Reading the interface of a minibinder against a response regulator

The target is a response regulator transcription factor from Micrococcaceae, possibly a single domain of it: MTRNPVRPRGLKAGGVYVLDDQEVVRRGLHHLIVSAGLVVAGESGSAREASRRIPALRPVMAVLDDDLPDGSGVDVCRAVAAADPPIRCILMTGDDDESVLIESVLAGAWGCLSKLDDSGEQLSLVRRVLAGQTAYSSRFLPGLLGQVSGELTVRRRRSCVCRTGKPPSPSVWPEV

The starting design is a 73-residue minibinder with three helices: SSPEERAAARARTAAILDEIERLEERGYDNLSPEEKRRLDSYNRQAADYIRNGGFSDEEKDEARRRASGRARQ

The site centers on two helical stretches of the target. Binder helix 1 lies against the target's Leu141, Pro142 and Leu145, and helix 2 reaches its Ile102, Val105, Leu106 and Tyr136. Helix 3 faces a more polar patch around target Asp97, Glu98, Ser99 and Glu103. All structures and binding outcomes here are computed, and none is measured.

We begin with p.Ala63Phe in helix 3, where the alanine rests against target Ser99 and Ile102. Predicted binding is stronger, and this variant becomes the working design. The pose shifts, and the phenylalanine keeps both partners while also reaching target Gln147. The ring probably fills space that a methyl group leaves empty.

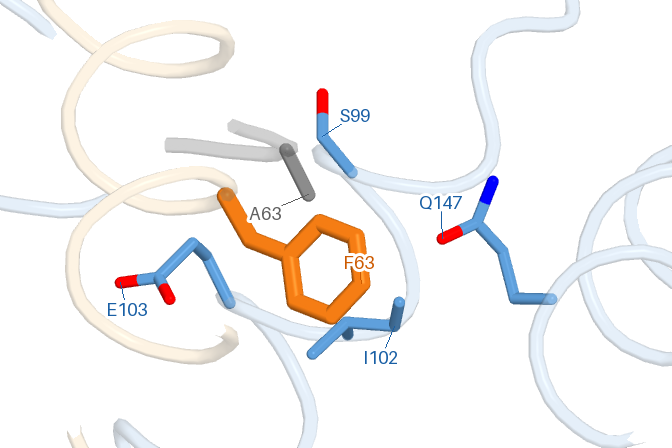
The p.Ala63Phe mutation beside target Ser99, Ile102, Glu103 and Gln147, with the old side chain gray, the new one orange and target residues blue. Only one of the repeated predictions is pictured each time, with dashes for its possible hydrogen bonds; only those that persist from model to model count as bonds in the text.

In p.Arg10Lys + p.Gln45His + p.Phe63Thr, the original residues touch target Glu151, the Trp173–Pro174 pair, and Ser99, Ile102 and Gln147, respectively. Predicted affinity decreases sharply. No reliable pose emerges. Losing the ring is a plausible cause, but the three mutations cannot be separated.

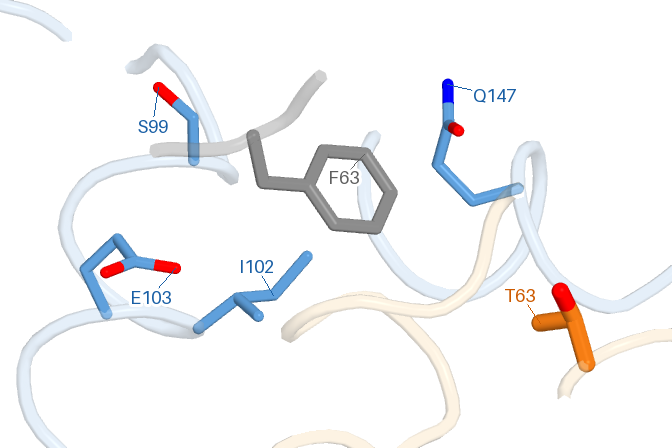
The p.Phe63Thr mutation, overlaid on the earlier pose, near target Ser99, Ile102 and Gln147.

Next is p.Ile16Phe + p.Leu17Met + p.Asp40Trp. Ile16 contacts target Trp173, Leu17 contacts target Pro142, Leu145 and Leu152, and Asp40 forms a salt bridge with target Arg128. The variant comes out behind in the prediction. In a shifted pose, Phe16 meets Leu145, Met17 loses Leu152, and Trp40 spreads across target Glu121, Ser124, Leu125, Arg128 and Ala135. Broader contact need not help, perhaps because much of this surface is polar.

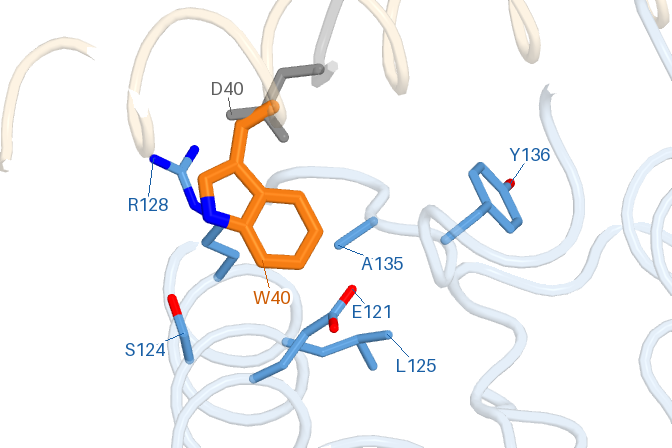
The p.Asp40Trp mutation among target Glu121, Ser124, Leu125, Arg128 and Ala135.

On its own, p.Arg10Lys replaces the helix 1 arginine that lies against target Glu151. Predicted binding is essentially unchanged, and the mutation is not kept. The lysine finds no lasting partner, suggesting that the old contact contributes little.

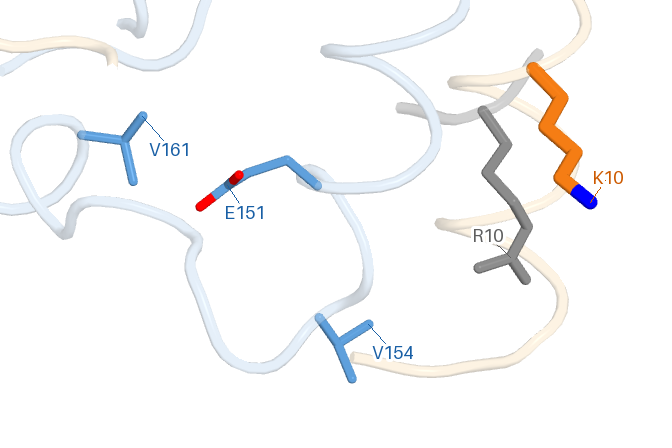
The p.Arg10Lys mutation near target Glu151, Val154 and Val161.

The variant p.Arg10Lys + p.Arg26Lys changes that same Glu151 neighbor along with an arginine that has no stable target contact. Predicted affinity increases, and both mutations enter the working design. Neither lysine holds on to the target, but the pose shifts, bringing binder Asp29 into a hydrogen bond with target Ser124 and binder Gln45 against target Ser171. The previous variant points to p.Arg26Lys, alone or in combination, though its contacts offer no explanation.

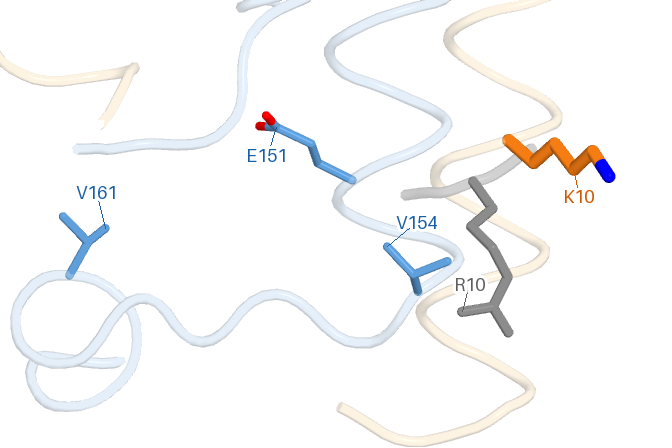
The p.Arg10Lys mutation of the double variant, near target Glu151, Val154 and Val161.

With p.Gly54Ile + p.Phe63Met, we change a loop glycine that grazes target Val176 and the ring seated against target Ser99, Ile102 and Gln147. Predicted binding is much weaker, with no dependable pose. Methionine may be a poor substitute for a flat ring, or the branched isoleucine may strain a loop that needs glycine's flexibility.

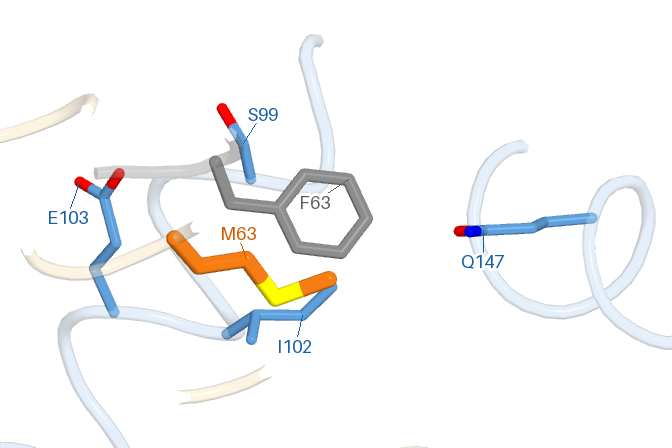
The p.Phe63Met mutation beside target Ser99, Ile102 and Gln147.

Consider p.Glu59Lys + p.Arg66Phe. Glu59 sits near the like-charged target Glu151, while Arg66 forms salt bridges with target Asp97 and Glu98 and touches Ser99. The pair falls far behind in the prediction. Lys59 only brushes target Gln147 and Glu151, and Phe66 lies on Asp97 and Ser99. The likely cost is an uncharged ring where acidic groups previously had a positive partner.

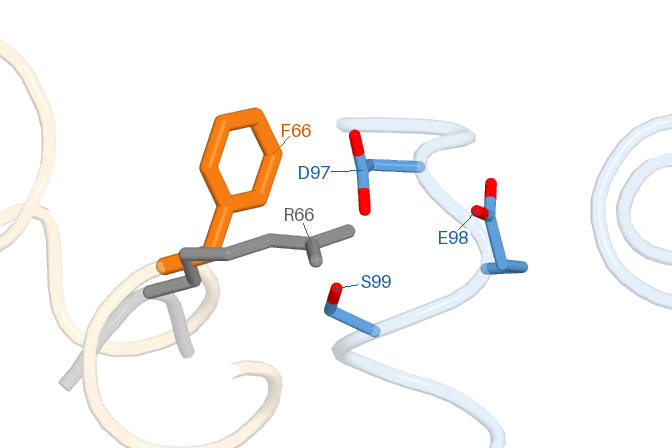
The p.Arg66Phe mutation facing target Asp97, Glu98 and Ser99.

The variant p.Ile50Leu + p.Phe63Asn + p.Arg64Asn alters the center of the interface. Ile50 nestles among target Ile102, Val105, Leu106 and Leu144, Phe63 also touches Ile102, and Arg64 pairs with target Glu103 despite the nearby target Arg78. There is a large decrease in predicted affinity, and the pose is uncertain. Changed packing and the loss of a salt-bridging charge could both contribute.

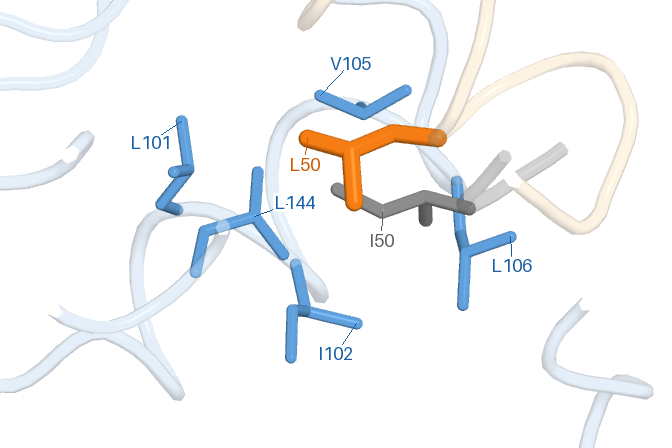
The p.Ile50Leu mutation among target Leu101, Ile102, Val105, Leu106 and Leu144.

In p.Thr13Val + p.Gln45Ser + p.Phe55Glu, the threonine skims target Leu145 and Ser149. The glutamine hydrogen-bonds to target Ser171 and the Val172 backbone, and the phenylalanine rests on target Ile102, Leu144 and Gln147. Predicted binding weakens greatly, and the binder cannot be placed reliably. A carboxylate against a hydrophobic patch is a reasonable suspect, although the shorter serine may also forfeit hydrogen bonds.

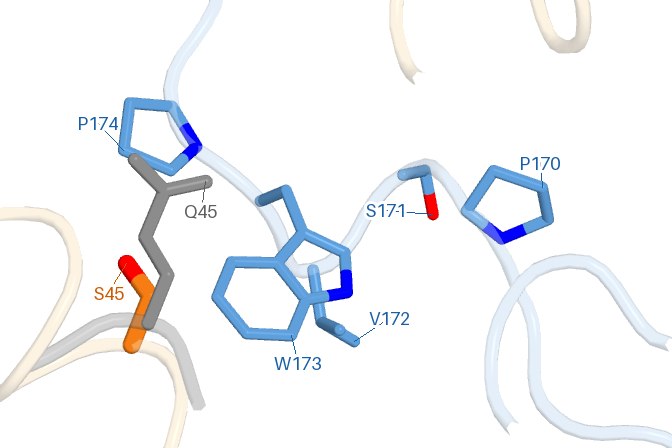
The p.Gln45Ser mutation beside target Ser171, Val172 and Trp173.

Both mutations in p.Tyr42Phe + p.Phe63His exchange one aromatic ring for another. Tyr42 touches target Val172, and Phe63 has its usual partners, target Ser99, Ile102 and Gln147. The prediction puts this variant far behind. As the pose shifts, Phe42 loses steady contact, while His63 hydrogen-bonds to Ser99 and keeps Ile102 but not Gln147. This fits a preference for a large nonpolar ring at 63, though every replacement of Phe63 so far comes with other mutations.

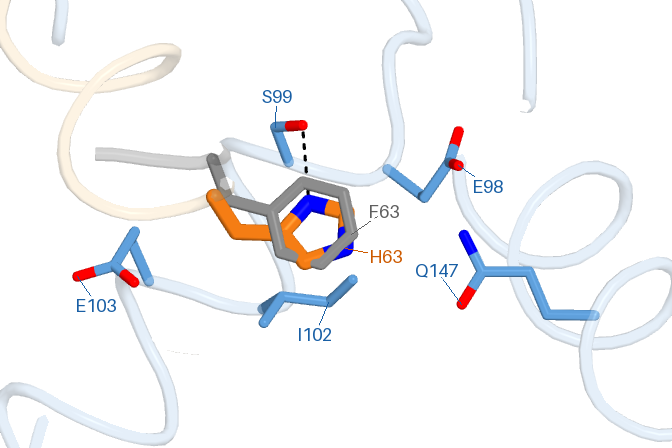
The p.Phe63His mutation beside target Ser99, Ile102 and Gln147.

The variant p.Tyr49Ile + p.Gly54Ile + p.Phe63Met revisits the glycine near target Val176 and the ring on target Ile102. It also replaces a tyrosine touching target Val148, Trp173, Pro174 and Val176. Predicted affinity decreases steeply, without a trustworthy pose. The other two mutations already do this together, so we learn little about position 49.

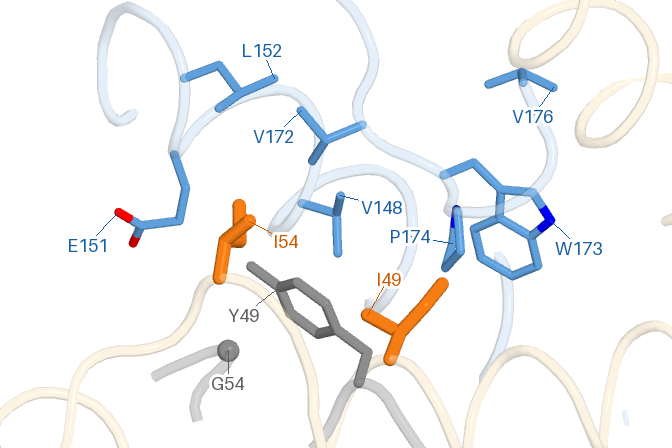
The p.Tyr49Ile and p.Gly54Ile mutations near target Val148, Trp173, Pro174 and Val176.

The single mutation p.Tyr49Val tests that tyrosine, with the same target partners, in isolation. Predicted binding is far weaker. Valine keeps target Val148 and meets Val172, but loses Trp173, Pro174 and Val176 as the pose shifts. A short, branched side chain probably cannot span the surface that the ring covers.

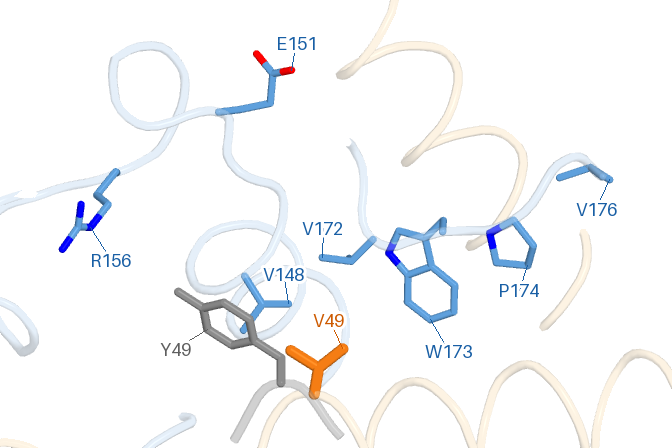
The p.Tyr49Val mutation near target Val148, Val172, Trp173 and Pro174.

With p.Glu59Gly, the helix 3 glutamate near the acidic target Glu151 loses its side chain. Predicted affinity decreases. Glycine has no steady target contact, and in the shifted pose binder Phe63 leaves target Ser99. Any relief of repulsion may be outweighed by glycine's tendency to destabilize helices.

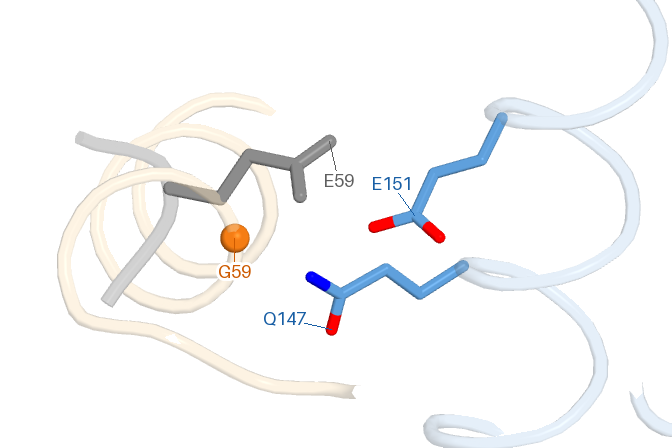
The p.Glu59Gly mutation near target Gln147 and Glu151, with the old binder overlaid on the new pose.

Now take p.Asp18Arg + p.Glu21Ile + p.Asp40Asn. Asp18 and Glu21 in helix 1 have no lasting target partners, and Asp40 by now only grazes target Arg128 and Gln133. The variant comes out far ahead in the prediction and becomes the working design. Arg18 lies against target Leu145, Ile21 against Leu141, and Asn40 against Gln133. The pose shifts, bringing binder Leu17 onto target Leu144 and Val148. Isoleucine and arginine's aliphatic stem plausibly extend the hydrophobic face of helix 1, but no single mutation can take the credit.

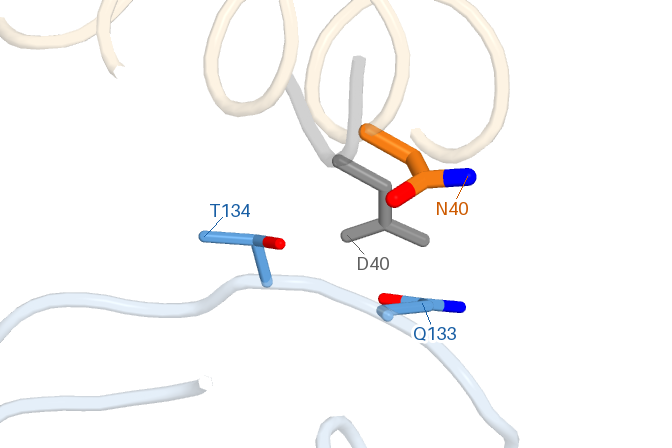
The p.Asp40Asn mutation near target Gln133 and Thr134, with the old binder overlaid on the new pose.

In p.Glu59Gln + p.Ala67Arg, the glutamate now has no stable target contact, and the alanine sits against target Ser99, Val100 and Glu103. Predicted affinity stays about level, so neither mutation is kept. Gln59 brushes target Gln147, while Arg67 hydrogen-bonds to target Ser72 and forms a salt bridge with Glu103. Binder Arg64 loses its packing on Glu103, so the two arginines may be competing for one partner.

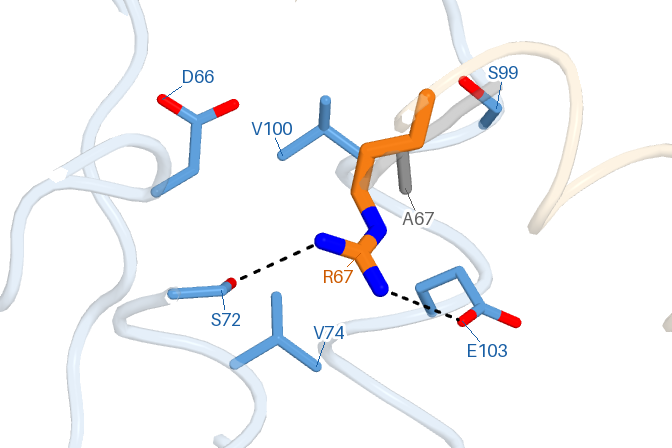
The p.Ala67Arg mutation among target Ser72, Val74, Val100 and Glu103.

The best design overall carries p.Arg10Lys + p.Asp18Arg + p.Glu21Ile + p.Arg26Lys + p.Asp40Asn + p.Ala63Phe. Its interface is modelled with confidence, and its predicted binding is much stronger than that of the starting design.

Its sequence is: SSPEERAAAKARTAAILREIIRLEEKGYDNLSPEEKRRLNSYNRQAADYIRNGGFSDEEKDEFRRRASGRARQ

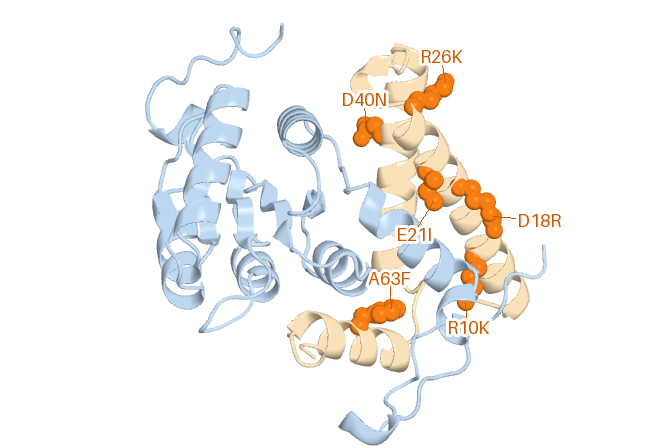
The final complex, with the target pale blue, the binder pale orange and side chains that differ from the start as orange spheres.

For this target, the predictions favor a hydrophobic center with complementary charges at its edge. Binder Ile50, Phe55 and Phe63 cover the target surface around Ile102, Val105, Leu106 and Gln147. Binder Leu17, Ile20, Ile21 and probably the stem of Arg18 cover target Leu141, Leu144, Leu145 and Val148. Single mutations give the clearest evidence, favoring phenylalanine over alanine at binder position 63 and tyrosine over valine at 49.

At the edge, the favored design keeps Arg66 against target Asp97 and Glu98, and Arg64 against target Glu103. It also pairs binder Glu24 with target Arg128 and places polar Asn40 by target Gln133. The predictions argue against shrinking Tyr49 or putting glycine at 59. Less certainly, because these mutations come in groups, they discourage replacing Phe63, removing the positive charge at 64 or 66, and introducing an acid at 55 or bulk at 40 or 54.